A two-helix minibinder against a MerR-type domain

The starting design was a 68-residue minibinder that laid two helices across an HTH merR-type domain-containing protein from Actinomycetes. All structures and binding outcomes described here were predicted by computation, and none was measured experimentally.

Target sequence: MRPEKKGDPVTSSHVPLRSQRGVYGISVTSELTGIGPQTLRLYERRGLITPTRTGGGTRRYSEDDVARLQKITELVAAGVNLIGIGQILQLEAENAVLAARNAELEQLVRSGVPDRA

Starting binder sequence: SLRELREAVNALEDEVFDAITDAAEAAGDSPESQRFFNELFLEVDGKFERIYAVLNRLIDEEERRRAQ

Folding the sequences together gives this model.
């Protein structure tokens, strides 16, 4: 997926993907994930999620945040501690970047354009 | 300014919720303790939501006036 950039009167040049936009308040997120609101705050303090303050106000959780929280719940149930969960999520993010770069390189090879130096 | 006040309210909210989280960890993991602190968290969150509702309305009104 290619991100779309467009100008904004408040000078933002980046528009997040729909799945990254904060939509859910903390109460709805707690109901959707089964995670208590105090625990949601703990996960945020540990850097496992980064909710936004849409409009500069209350915390809002994105669809990606909800999916990440569901993954965290699965890992907790499997006996992984929060430090290990953080490492798993980081490795998954790094793997996604590498997969995207590999796909880009494969496209360049098919077109006959060498990779940049 | 009203945006500076909102930033101060954001910081206060973070400090309050950090304190609630710390107290919850100190109290331990009993079902009674977890219920108490989750309910407290939601109650406090609701109060901040009401504050932000007023504050954001005032900011929006001021910015509309300036844009005209």
């Amino acid at each position: 997926m290619r991100p779309e950039k467009k100008g904004d009167p408040v000078t933002s040049s980046h528009v997040p993907l729909r799945s990254q936009r904060g939509v859910y308040g903390i109460s709805v997120t707690s109901e959707l994930t089964g995670i208590g609101p105090q625990t949601l705050r703990l996960y945020e303090r540990r850097g496992l999620i980064t909710p936004t303050r849409t409009g500069g106000g209350t915390r809002r959780y994105s669809e990606d945040d909800v999916a990440r929280l569901q993954k965290i719940t699965e890992l907790v149930a499997a006996g992984v501690n929060l430090i290990g969960i953080g490492q798993i999520l980081q490795l998954e993010a790094e793997n996604a970047v590498l997969a995207a770069r590999n796909a880009e390189l494969e496209q360049l090879v098919r077109s006959g354009v060498p990779d940049r130096a | 300014s009203l945006r500076e006040l909102r930033e101060a309210v954001n910081a206060l909210e973070d400090e309050v919720f950090d304190a609630i989280t710390d107290a919850a960890e100190a109290a331990g993991d009993s079902p009674e303790s977890q219920r108490f602190f989750n309910e407290l968290f939601l109650e406090v969150d609701g109060k901040f939501e009401r504050i932000y509702a007023v504050l954001n309305r005032l900011i929006d009104e001021e910015e509309r006036r300036r844009a005209q």

The binder's first helix presented acidic side chains to target arginines: Glu13 and Asp14 paired with Arg53 and Arg59, Asp18 with Arg41 and Arg45, and Asp22 with Arg45. Its second helix ran from target Pro37 and Ile26 to the strand containing Thr58.

The first variant, E49R, ranked about the same as the start, which remained the current lead. Binder Glu49, on the second helix, had rested against target Thr58, whereas arginine only grazed it. That contact apparently contributed little.

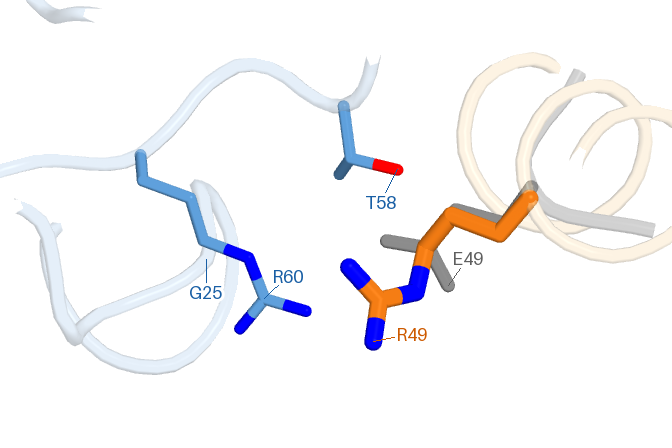
E49R beside target Thr58 and Arg60, with the old side chain gray, the new one orange and target residues blue. These views use one predicted model apiece and draw its polar contacts as dashes; some don't hold up in repeat predictions, and the text doesn't count them.

Combining D14S with D45T gave a variant that ranked far worse. Binder Asp14 had formed salt bridges with target Arg53 and Arg59, and Asp45 had lain against target Ile26. The variant could not be placed reliably. Loss of negative charge was a plausible cause, although neither change was isolated.

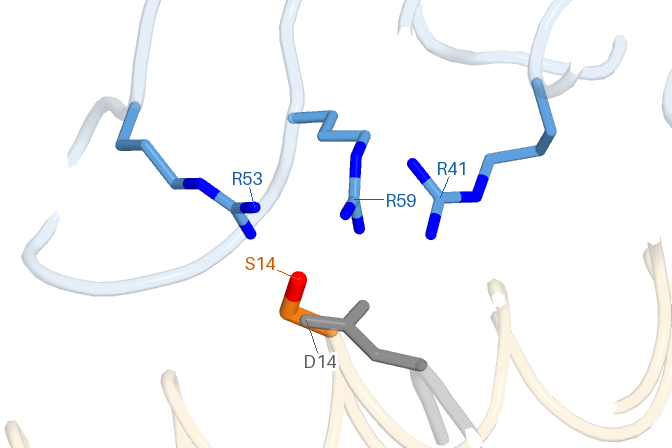
D14S with target Arg41, Arg53 and Arg59.

F41N, on the second helix, was predicted to stabilize the complex greatly, and this variant became the current lead. The phenylalanine had touched target Ile26, Pro37, Gln38 and Arg41. Asparagine kept the Pro37 contact and hydrogen-bonded to Gln38. Elsewhere, target Arg41 exchanged binder Asp18 for Glu13 as a partner, binder Asn10 gained a hydrogen bond to Arg53, and binder Glu25 paired with Arg45. A compact polar side chain may have let the helices settle more favorably than the ring allowed.

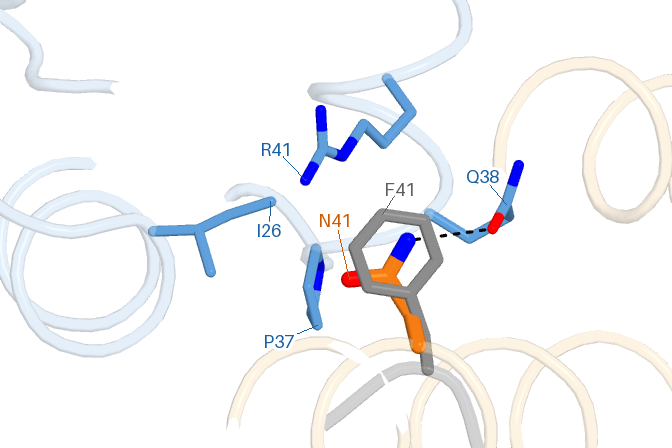
F41N among target Ile26, Pro37, Gln38 and Arg41.

D45F ranked worse than this new lead. Binder Asp45 now paired with target Arg41 as well as touching Ile26, and phenylalanine preserved only the Ile26 contact. The recently gained bonds of binder Asn10 and Glu13 also disappeared. Charge seemed more useful here than added nonpolar surface.

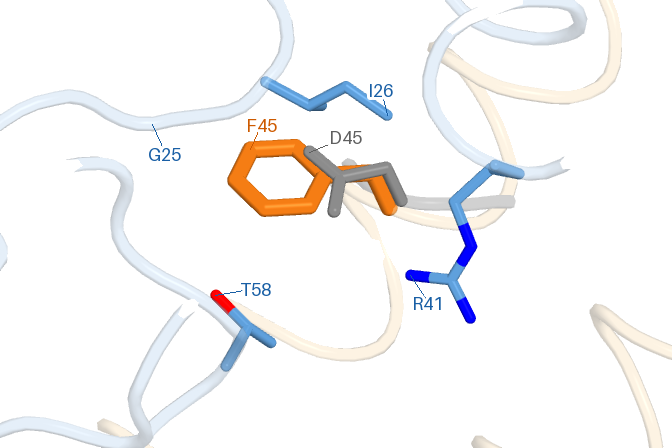
D45F near target Ile26, Arg41 and Thr58.

The variant carrying Y52A and N56L was expected to be a weaker binder. On the second helix, Tyr52 had hydrogen-bonded to target Arg53 while covering Gly57 and Thr58, and Asn56 had bonded to the backbone of target Gly56. The replacements still touched this glycine-rich stretch, but their side chains could not form hydrogen bonds, which probably explained the decline.

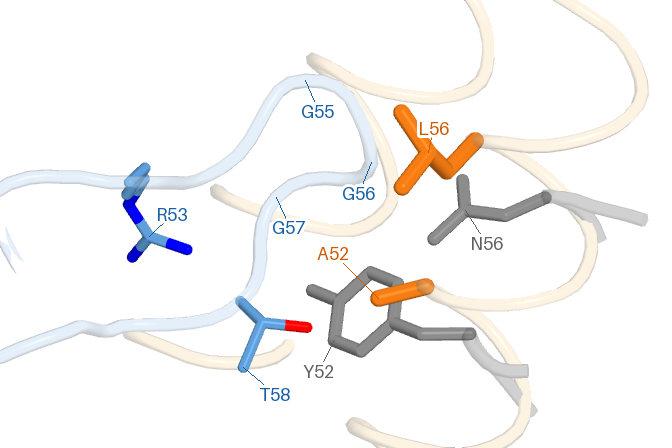
Y52A and N56L beside target Arg53 and the stretch from Gly55 to Thr58.

R6W with L42E ranked far worse. Binder Arg6, early in the first helix, had hydrogen-bonded to the backbone of target Gly55 and touched Gly56; tryptophan lay against Gly57 instead. Binder Leu42 had contacted target Ser27 and Pro37, while glutamate reached only Pro37. The lost bond, a charge beside the nonpolar proline ring, or both could have been responsible.

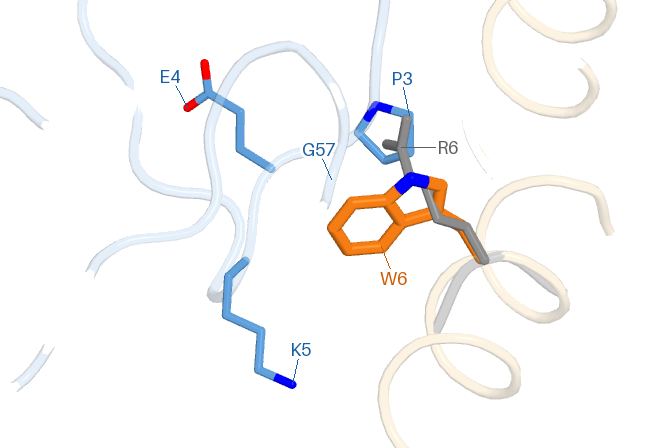
R6W with target Pro3, Glu4, Lys5 and Gly57, the old binder superimposed on the new pose.

Together, R6F and N41S were predicted to destabilize the complex severely. Phenylalanine likewise gave up the bond to target Gly55 for contact with Gly57. Serine, shorter than asparagine, stayed against target Pro37 without bonding to Gln38. Binder Asn10 and Glu25 also lost their bonds to Arg53 and Arg45, suggesting a wider loosening of the polar network.

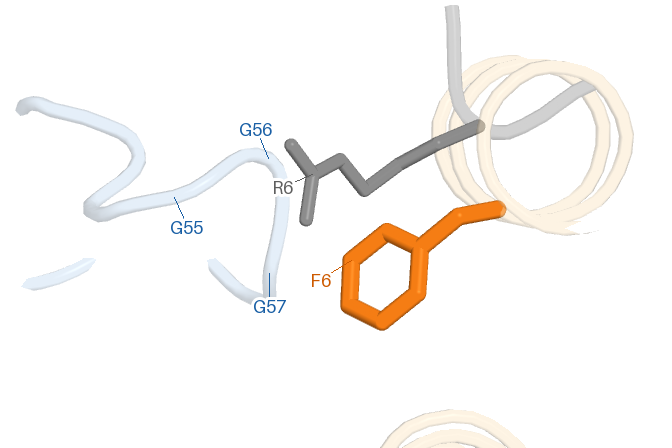
R6F beside target Gly55, Gly56 and Gly57.

A variant with E13P and L42F ranked far worse. Binder Glu13 had paired with target Arg41, Arg53 and Arg59, and Leu42 had fitted against Ser27 and Pro37. No dependable arrangement emerged afterward. Proline removed the charge and may have distorted the first helix, while phenylalanine may have crowded its site.

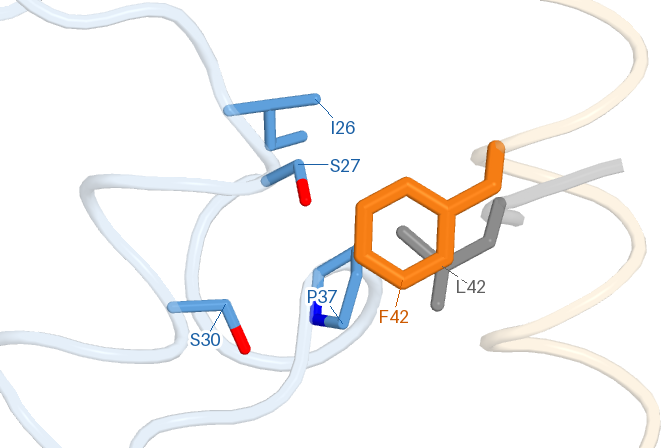
L42F with target Ile26, Ser27, Ser30 and Pro37.

R3K left the ranking essentially unchanged and was not retained. Neither arginine nor lysine made a persistent target contact from this position near the binder's amino terminus.

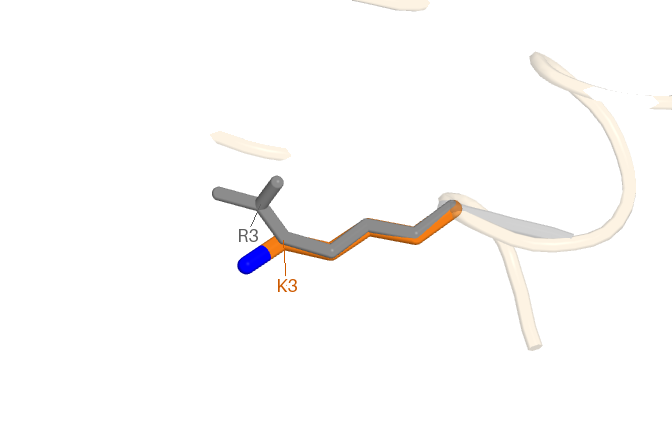
R3K, with no target residue near enough to be drawn.

With E13L and L42A, the design was expected to be a much weaker binder. Its position on the target was uncertain. Leucine suits a helix but cannot reproduce the salt bridges of binder Glu13, and alanine offers less surface to target Ser27 and Pro37. Changing this pair of positions was therefore costly even without a proline.

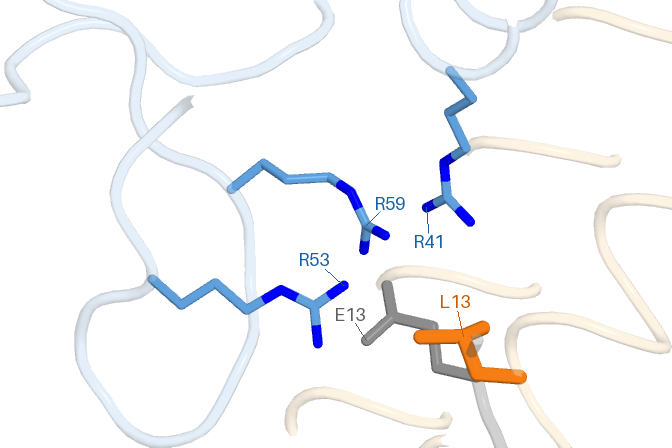
E13L with target Arg41, Arg53 and Arg59.

A24Y with E25I, late in the first helix, ranked better, and both changes joined F41N in the current lead. Tyrosine contacted target Gln38, as alanine had. Isoleucine exchanged the salt bridges of binder Glu25 with target Arg45 and Arg46 for contact with the target's own Leu42. Binder Glu13 and Asp14 also parted from Arg59, and Asp45 from Arg41. Improved nonpolar packing may have outweighed these losses, although the share of each change was unknown.

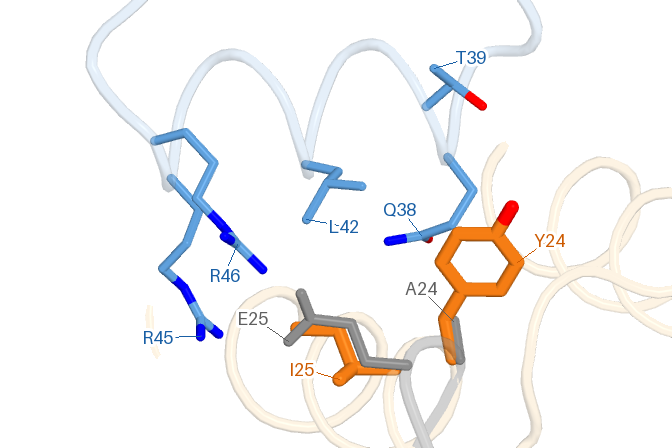
A24Y and E25I near target Gln38, Leu42, Arg45 and Arg46.

Against that lead, F17M was predicted to destabilize the complex. Both side chains lay against target Arg41 from the middle of the first helix. Binder Asp14 regained Arg59, but Asp18 lost its salt bridge to target Arg45 and Asn56 its bond to Gly56. A flat aromatic ring may have supported the arginine better than flexible methionine.

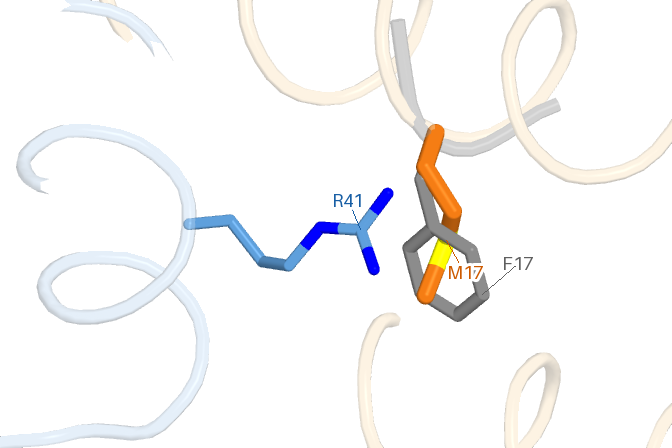
F17M beside target Arg41.

The combination of R6M and Y52W ranked far worse. Methionine preserved the contact with target Gly56. Tryptophan lay over Gly56 and Gly57, without the tyrosine's hydrogen bond to Arg53 or its contact with Thr58. Target Arg53 also lost binder Asn10 and Glu13, and Arg60 lost binder Glu49. Disruption around Arg53 was a likely contributor.

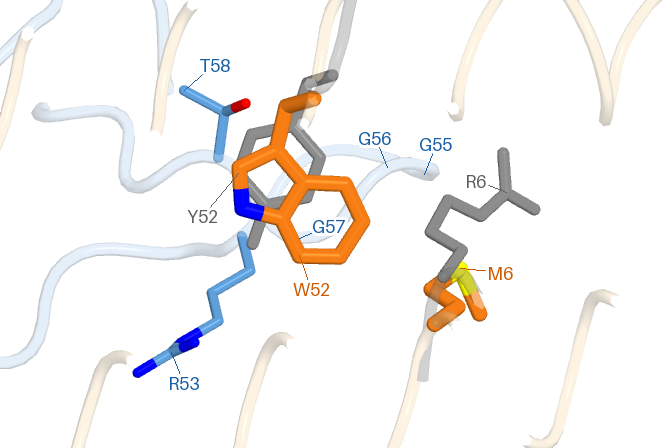
Y52W and R6M with target Arg53, Gly56, Gly57 and Thr58.

F17M paired with N41L gave an expected weaker binder. Methionine again touched target Arg41, which lost its salt bridge to binder Glu13. Leucine contacted target Pro37, Gln38 and Arg41 but lacked the asparagine's hydrogen bond. Because F17M had also ranked worse alone, the effect of leucine remained unclear.

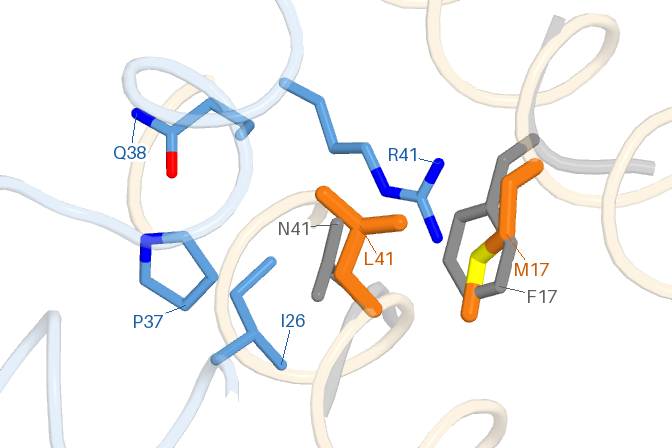
N41L and F17M among target Ile26, Pro37, Gln38 and Arg41.

I20L ranked roughly level with the current lead and was not carried forward. Either isomer merely brushed target Gln38 from the first helix, so the difference in branching apparently mattered little.

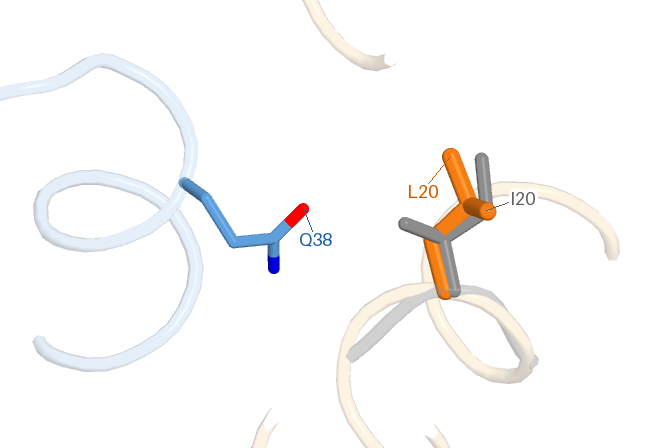
I20L near target Gln38.

F17A and E49K together were predicted to destabilize the complex greatly. Alanine scarcely reached target Arg41. Binder Glu49 paired with target Arg60 in the current lead, whereas lysine found no lasting partner, and binder Asp18 also lost its bridge to Arg45. The earlier tolerance of E49R might point to the missing ring as the cause, but that variant came from a design without the Arg60 bridge.

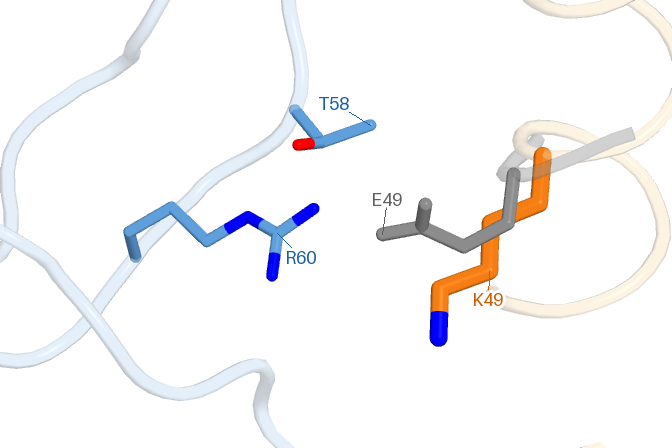
E49K with target Thr58 and Arg60.

The variant with E13I and D22G ranked worse. Isoleucine touched target Thr58 in place of the salt bridges to Arg41 and Arg53, and glycine gave up the bridge to Arg45. Binder Tyr52 and Asn56 lost their hydrogen bonds as well. New contacts with target Gly55 and Arg59 apparently did not compensate.

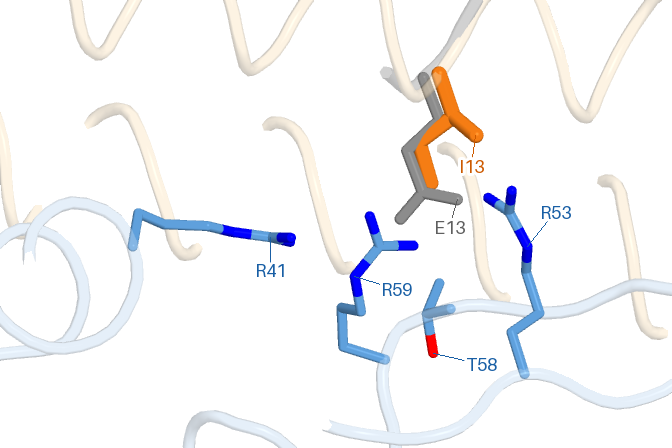
E13I among target Arg41, Arg53, Thr58 and Arg59.

The best design overall carried F41N, A24Y and E25I. It ranked far better than the start, and its interface was predicted with confidence.

Final binder sequence: SLRELREAVNALEDEVFDAITDAYIAAGDSPESQRFFNELNLEVDGKFERIYAVLNRLIDEEERRRAQ

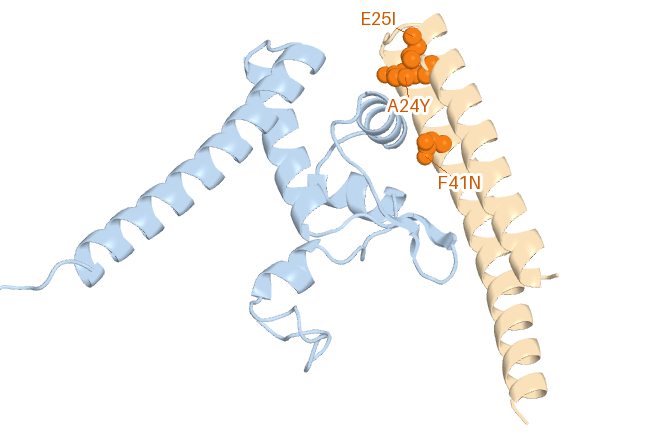
The whole final complex, with the target pale blue, the binder pale orange and side chains that differ from the start as orange spheres.

The predictions favored a binder that met this target's arginines with acids: Glu13 and Asp14 at Arg53, Glu13 also at Arg41, Asp18 and Asp22 at Arg45, and Glu49 at Arg60. They favored an aromatic ring at binder position 17 against Arg41, a compact amide at position 41 bonding to Gln38, and hydrogen bonds from Tyr52 and Asn56 to Arg53 and the Gly56 backbone. Tyrosine and isoleucine at positions 24 and 25 were preferred as a pair beside target Gln38 and Leu42, even at the expense of salt bridges.

The changes to avoid, by these predictions, were replacing binder Phe17 with methionine or Asp45 with phenylalanine. Variants that removed binder Arg6, Glu13, Asp14, Leu42 or Tyr52 also ranked worse, although that evidence came entirely from paired changes. Conservative changes at the peripheral binder positions 3 and 20 made little difference.